The target was a cysteine-rich secretory protein family protein from Demequina, or possibly one domain of it: MLRRLAGLVATAALLAGCSSTPPPPDELAQEMFDLANEERVAQGVEPVEWSDCLEEKAADRAEPFIDDPDLEHETLMSSCHEGAKAGENLARSNLSAAEVVEAWMNSAGHRANLLDADFTIGAVTCVLADPGPEGEDSGMRACSFLYEGESPE

The site comprised a helix from Q30 to Q43, a loop from G44 to W50, and the helical residues D52 and E55. Its many acidic side chains were interspersed with nonpolar ones, including F33, V41 and P47.

The starting binder was a 125-residue nanobody, numbered here sequentially rather than by an antibody scheme: EVQLVESGGGLVQPGGSLRLSCAASGVTSNPVALGWFRQAPGKGREFVATHFVRGDTVRTNYADSVKGRFTISRDNAGNSVYLQMNSLRAEDTAVYYCLFLVREGPPKPRYRAYWGQGTQVTVSS

Co-folded model of the target and the binder:
């Protein structure tokens, strides 16, 4: 029932030099959600609906990674649709939304969540990660994409 | 209230053609994706075709079973989507549903999927 996925996205942008700074976390999250649904539909899977409940839970899932890139993935329990199948894709990177979604599609576990037809709702929350000594935006983002299906009967 | 209405279904012989239309009302922003899915009796809903517009980029995707026979298109306003179905086969028999994927906002944009009520296509001799 529960899926546990650890999503670490390598920081490829450092090898490509100084590319543009990623968008603010809220814009990044919305772009990731949009692109994931575009990919679901392109692969013949119905899009998920945004869930305000999952948005709050995704914030809780992303926050531990702000200062700790190696924090282990905690067991995911459904919390918005009681007893439902749940999934999570995590990312910690300075990549664009398109690059993160592409990386998820190239990772078997992340791709399985992203394309799972049993999921009906989803949400993404991103937060600033690795802030500078004065709290400066380093360009690093920690994001959690949560999915849930329907409660079993 | 957003409503999608499919039309153009019917009974047709194998090898024939049909053109499905889907008209949207109540949509307040341009859809980011338009598509067609179908459901045959006793089966799950199956992907047929999608049309994505993202900035200047346009992507069109088809299920392998319909490539070369079906063509998805839309009007310039984005309020209608069409499916031209040629060389129809018995296995194309299904209820066809259109999909509009709309990004709604502000203040906090939400991604919303709208489905039509379906139109029956029956391919039988």
């Amino acid at each position: 029932m529960l899926r546990r996925l650890a999503g670490l996205v390598a920081t490829a942008a450092l090898l490509a030099g100084c590319s543009s700074t990623p968008p603010p976390p809220d814009e990044l999250a919305q772009e990731m959600f949009d692109l994931a649904n575009e990919e679901r539909v392109a692969q013949g899977v119905e899009p998920v609906e945004w869930s305000d409940c999952l948005e709050e839970k995704a914030a809780d899932r992303a926050e531990p990674f702000i200062d700790d890139p190696d924090l282990e993935h905690e067991t995911l329990m459904s919390s918005c649709h009681e007893g439902a199948k749940a999934g999570e894709n995590l990312a910690r990177s300075n990549l664009s939304a398109a690059e993160v979604v592409e990386a998820w599609m190239n990772s078997a576990g992340h791709r399985a969540n992203l394309l799972d037809a049993d999921f009906t709702i989803g949400a993404v929350t991103c937060v600033l990660a690795d802030p500078g000594p004065e709290g400066e935006d380093s360009g690093m983002r920690a994001c959690s994409f949560l999915y849930e299906g329907e409660s079993p009967e | 209230e957003v409503q999608l209405v499919e039309s153009g279904g019917g009974l047709v012989q194998p090898g024939g053609s049909l053109r499905l239309s889907c008209a949207a009302s109540g949509v307040t922003s341009n859809p980011v994706a338009l598509g067609w899915f179908r459901q045959a009796p006793g089966k799950g809903r199956e992907f047929v075709a999608t049309h994505f517009v993202r900035g200047d980029t346009v992507r069109t995707n088809y299920a392998d079973s319909v490539k070369g026979r079906f063509t998805i298109s839309r009007d310039n306003a984005g309020n209608s989507v069409y499916l031209q179905m040629n060389s129809l086969r018995a296995e194309d028999t299904a209820v066809y549903y259109c999909l509009f994927l709309v990004r709604e906002g502000p203040p906090k944009p939400r991604y919303r999927a709208y489905w039509g009520q379906g139109t029956q296509v029956t391919v039988s001799s």

Each round made replacements in the parent sequence, the best design up to that point. All structures and binding changes were computational predictions, not laboratory observations.

## Round 1

R54F with P109T likely made the nanobody a looser binder than the starting sequence. In CDR2, R54 had rested against target L35, while P109 in CDR3 had only grazed target Q30. The variant could not be placed reliably on the target, so the cause remained unclear.

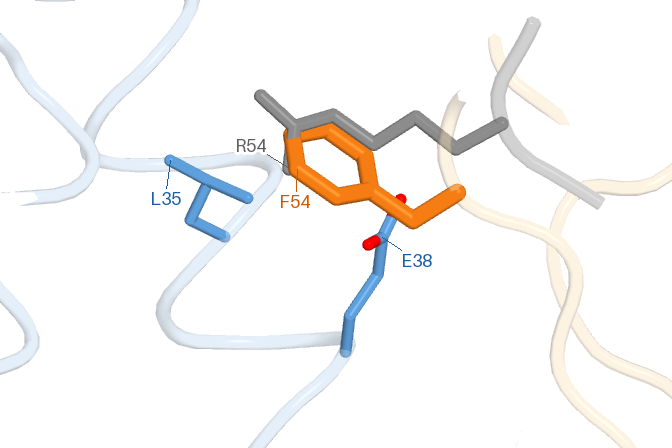
R54F near target L35 and E38, with the old side chain gray, the new one orange and target residues blue. Each close-up shows one of several predicted models, with close polar atoms joined by dashes; only those that persist from model to model count as bonds in the text.

## Round 2

Once R59N, R110Y and A113M were introduced, the predicted interaction weakened. R59 in CDR2 had brushed target E38, E39 and A42. In CDR3, R110 had lain against target W50 and formed salt bridges with D52 and E55, while A113 had made a backbone hydrogen bond to target E49. Removing two positive charges near an acidic surface may have hurt, but no dependable structure emerged.

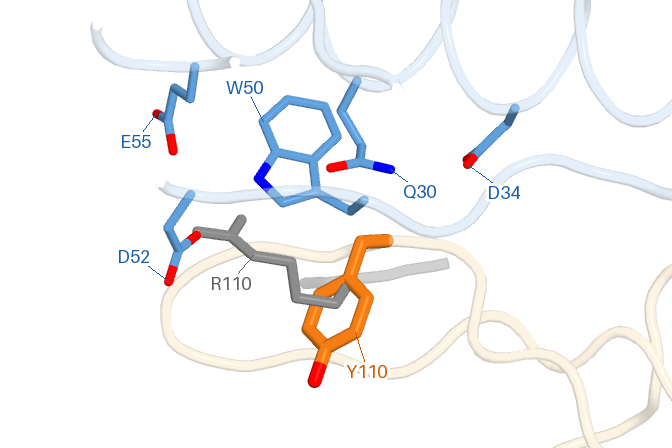
R110Y near target W50, D52 and E55.

## Round 3

Predicted binding after V32N, R103K and A113P was greatly improved. In CDR1, V32 had lacked a steady partner, whereas N32 packed against target E38 and hydrogen-bonded to it, as an amide readily does with a carboxylate. In CDR3, P113 traded the backbone hydrogen bond for packing against target P47 and E49, and K103 barely reached target D34, the former salt-bridge partner of R103.

Elsewhere, binder F37, R59 and N61 gained contacts with target E46, E39 and A42, respectively, while binder R110 lost its bridge to E55. No replacement could be credited alone, and all three entered the parent sequence.

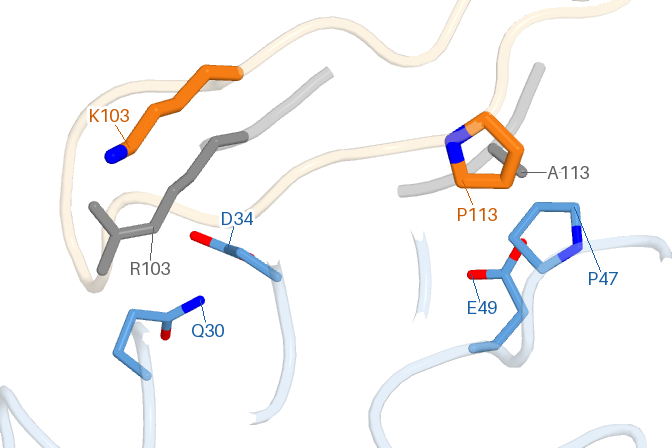
A113P and R103K near target D34, P47 and E49.

## Round 4

N32Y with F52W likely made the binder far looser than the parent sequence. Y32 kept both kinds of contact with target E38. In CDR2, F52 had touched target E38 and A42, but W52 retained only E38, and binder Y111 lost its hydrogen bond to that glutamate. Two larger rings may have crowded this part of the helix.

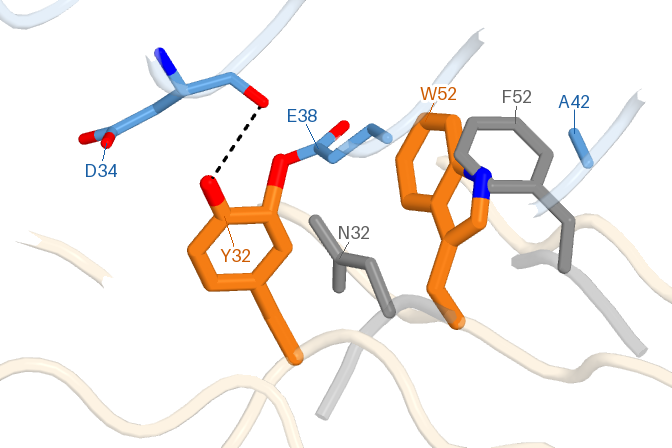
F52W and N32Y near target D34, E38 and A42.

## Round 5

With L34S in CDR1, the modelled interaction persisted essentially unaltered. Binder L34 had only skimmed target V41, and serine made no steady contact, so there was apparently little to lose. The parent sequence was retained.

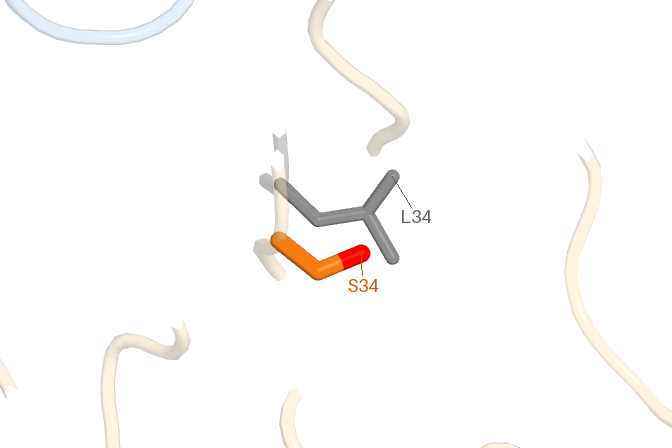
L34S, with no target residue close enough to draw.

## Round 6

Computed binding after T50I and L101Y was sharply reduced. In CDR2, I50 still touched target V41 but lacked the hydroxyl with which threonine could hydrogen-bond to its backbone. In CDR3, L101 had nestled among target N37, E38, V41 and P47, whereas Y101 packed against N37 alone and hydrogen-bonded to it. Binder R110 regained its bridge to target E55, but contacts with target F33, D34 and G44 were lost, suggesting a wider disturbance of the fit.

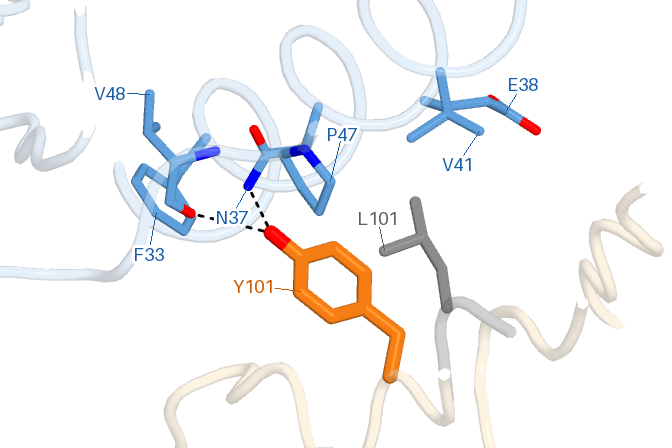
L101Y near target N37, E38, V41 and P47.

## Round 7

K108R, R110D and Y111N, all in CDR3, likely made the binder neither tighter nor looser. Position 108 exchanged a salt bridge with target E55 for packing against W50. D110 gave up arginine's contacts with target Q30, F33 and W50, and N111 kept tyrosine's packing against target D34 but not its hydrogen bonds or E38 contact. The gains, including binder A33 against target E38, may have offset the losses. Nothing was carried forward.

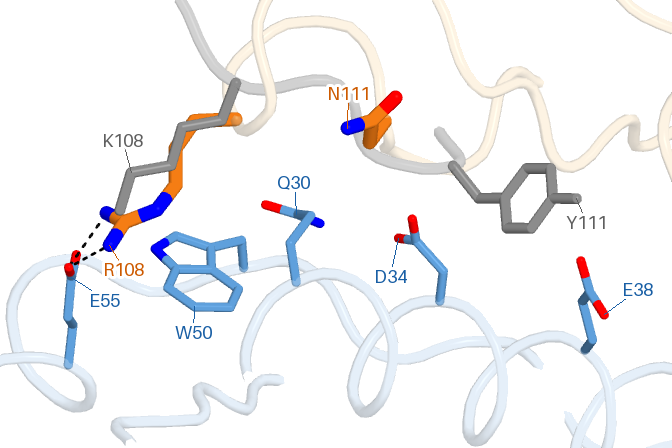
Y111N and K108R near target D34, E38, W50 and E55.

## Round 8

Once L99Q was introduced into CDR3, the predicted interaction weakened severely. L99 had lain against target V41 and P47, and the variant had no convincing placement. A polar amide was probably ill suited to these nonpolar side chains, which could not satisfy its hydrogen-bonding groups.

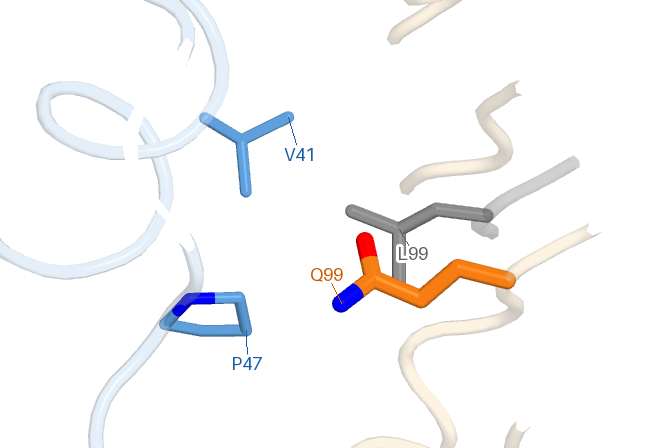
L99Q near target V41 and P47.

## Round 9

Expected binding after L101H was much reduced. L101 had covered the same two target residues, along with N37 and E38. The variant's contacts could not be established, but histidine's flat, polar ring plausibly fitted this patch less well than leucine's branched hydrocarbon.

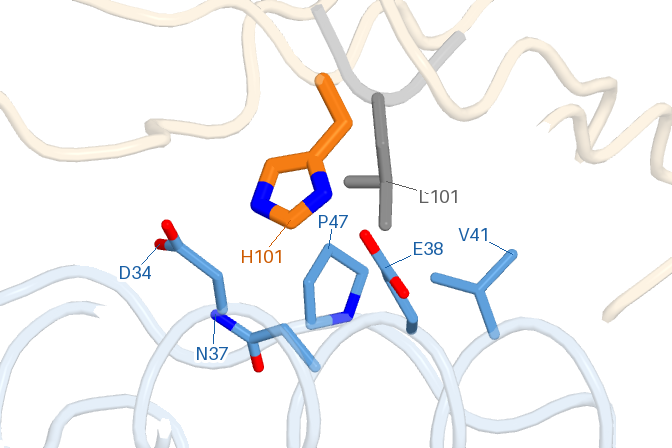
L101H near target N37, E38, V41 and P47.

## Round 10

L101N, R110I and P113K likely produced a far looser binder. The original residues had engaged the target around V41, W50 and P47, respectively, and no trustworthy complex was obtained without them. Losing L101 was a reasonable suspect after round 9, although the three effects could not be separated.

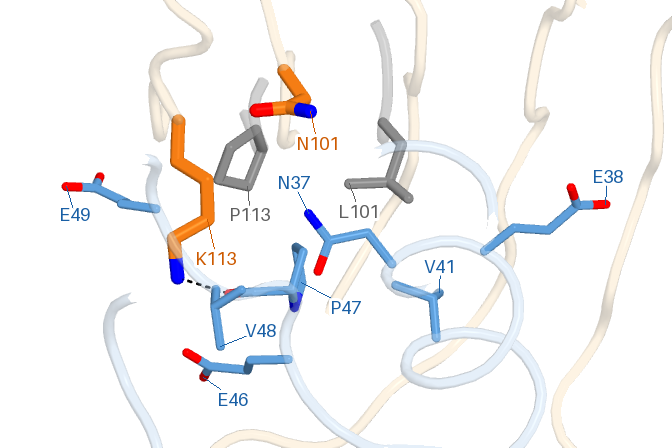
P113K and L101N near target V41, P47 and E49.

## Round 11

Once R110V was introduced, the modelled interaction strengthened. Arginine had hydrogen-bonded to target Q30 and leaned on F33 and W50, whereas valine packed against all three. Binder K108 and P109 also settled against target W50 and Q30, respectively. A compact nonpolar side chain may have let the loop sit closer to this aromatic patch. V110 joined the parent sequence.

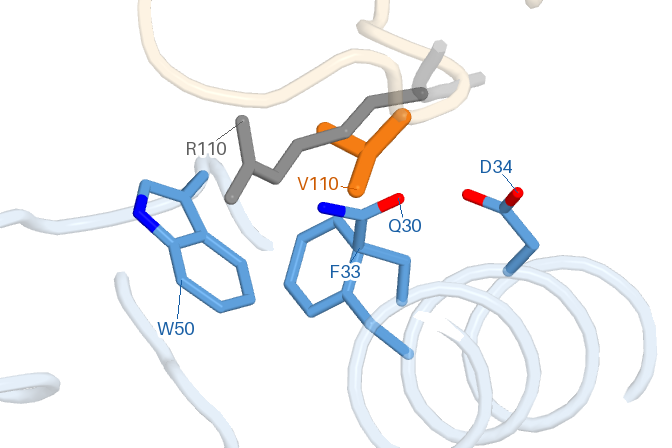
R110V near target Q30, F33 and W50.

## Round 12

Predicted binding after R54T, K103R and V110T fell steeply. In the current parent sequence, R54 had touched target L35 and formed a salt bridge with E38, while K103 had paired with target D34. Neither T54 nor R103 held a steady contact, even though position 103 kept its charge. T110 left valine's patch and merely grazed target D34. Any of these losses could have contributed.

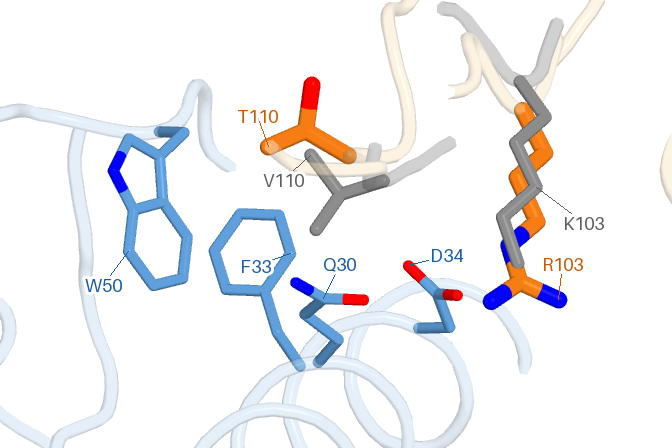
V110T and K103R near target Q30, F33, D34 and W50.

## Round 13

P109N with Y111W likely left the binder about as tight as the parent sequence. P109 had packed against target Q30, whereas N109 only brushed Q30 and D34. W111 preserved tyrosine's packing and backbone hydrogen bond with target D34, so the larger ring brought no evident gain. Neither replacement was adopted in this round.

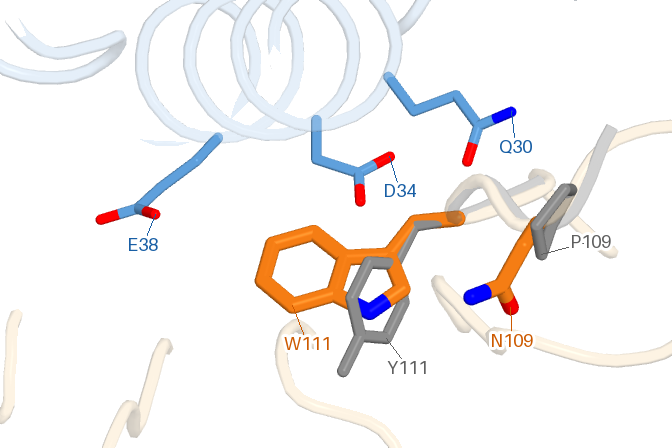
Y111W and P109N near target Q30, D34 and E38.

## Round 14

With F52Y, L99R and L101I, the computed interaction weakened greatly. F52 had covered target E38, V41 and A42, L99 had met V41 and P47, and L101 had touched P47. The variant's position was uncertain. A charge at the nonpolar contact of residue 99 was a plausible cause, consistent with round 8, but was not tested alone.

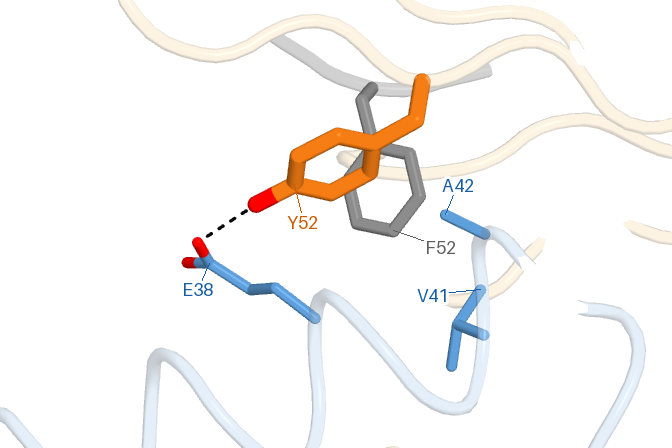
F52Y near target E38, V41 and A42.

## Round 15

Modelled binding after F52G, K108E and P113G was heavily reduced, and no reliable complex resulted. The glycines removed rings that had rested on the target helix and loop, and probably made the backbone more flexible. K108 had touched target W50 and paired with E55, which a glutamate would tend to repel.

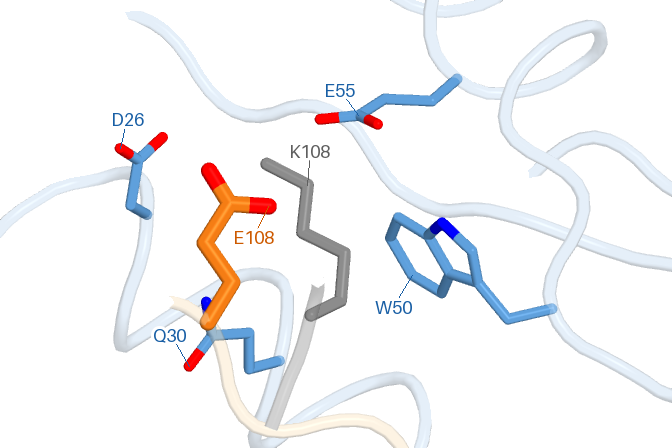
K108E, laid onto the earlier design's pose, near target W50 and E55.

## Round 16

P109N with Y111L likely made the binder tighter than the parent sequence. N109 again exchanged packing against target Q30 for glancing contacts. L111 kept both interactions with target D34 and added packing against E38. Binder A33 also met target E38, and binder T50 hydrogen-bonded to the backbone of target V41 and A42.

This variant differed from that of round 13 only at position 111, so leucine was favored over tryptophan, perhaps because its smaller size let the helix seat more closely. Both replacements were carried forward.

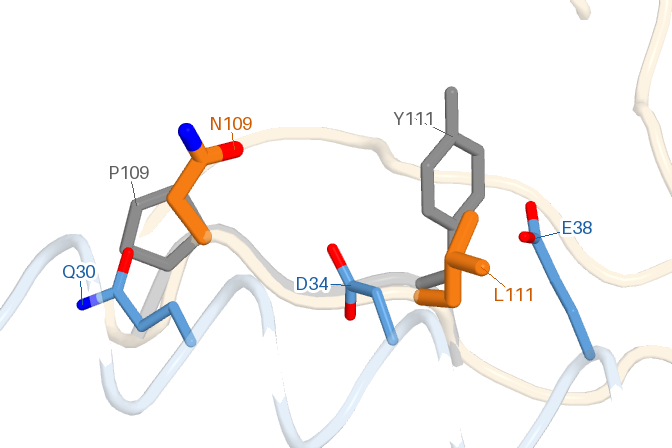
Y111L and P109N near target Q30, D34 and E38.

## Round 17

Once R54F was introduced alone, the predicted interaction weakened drastically. Phenylalanine kept neither arginine's packing against target L35 nor its salt bridge with E38, and binder N32 and A33 also lost hold of E38. R54 thus appeared to support a cluster of contacts around that glutamate, consistent with rounds 1 and 12.

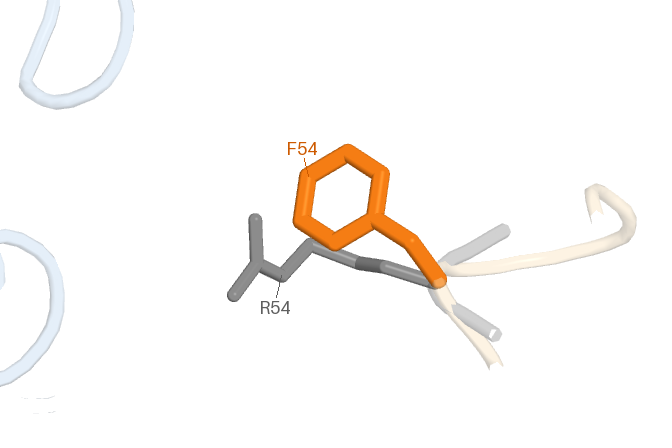
R54F, with the old binder laid onto the new pose and no target residue close enough to draw.

## The final design

The best design came from round 16 and carried V32N, R103K, P109N, R110V, Y111L and A113P: EVQLVESGGGLVQPGGSLRLSCAASGVTSNPNALGWFRQAPGKGREFVATHFVRGDTVRTNYADSVKGRFTISRDNAGNSVYLQMNSLRAEDTAVYYCLFLVKEGPPKNVLRPYWGQGTQVTVSS

It was predicted to bind far better than the starting nanobody, and its interface was modelled with confidence.

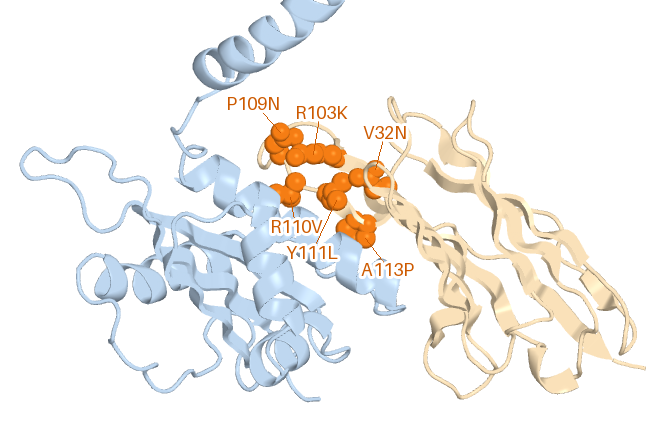
The final complex, with the target pale blue, the binder pale orange and side chains that differ from the start as orange spheres.

The predictions favored a binder that covered the target's nonpolar patches with moderately sized side chains. Binder L99 and L101 lay over target V41 and P47, V110 met F33 and W50, and P113 rested on P47 and E49. Along the helix, binder F52 and L111 supplied packing, while T50 and N61 offered polar groups to the target backbone. Framework F37, F47 and W115 lined the target loop but were never varied.

The acidic residues were best matched by positive charges and hydrogen-bond donors, most clearly binder R54, accompanied by N32, at target E38. Binder R45, R59, K103 and K108 paired with target E46, E39, D34 and E55, respectively, although their individual worth was not isolated.

The predictions argued most directly against polar replacements at binder positions 99 and 101 and against losing R54. Combined replacements also cautioned, less conclusively, against larger rings at positions 32 and 52 and against removing the hydroxyl at position 50.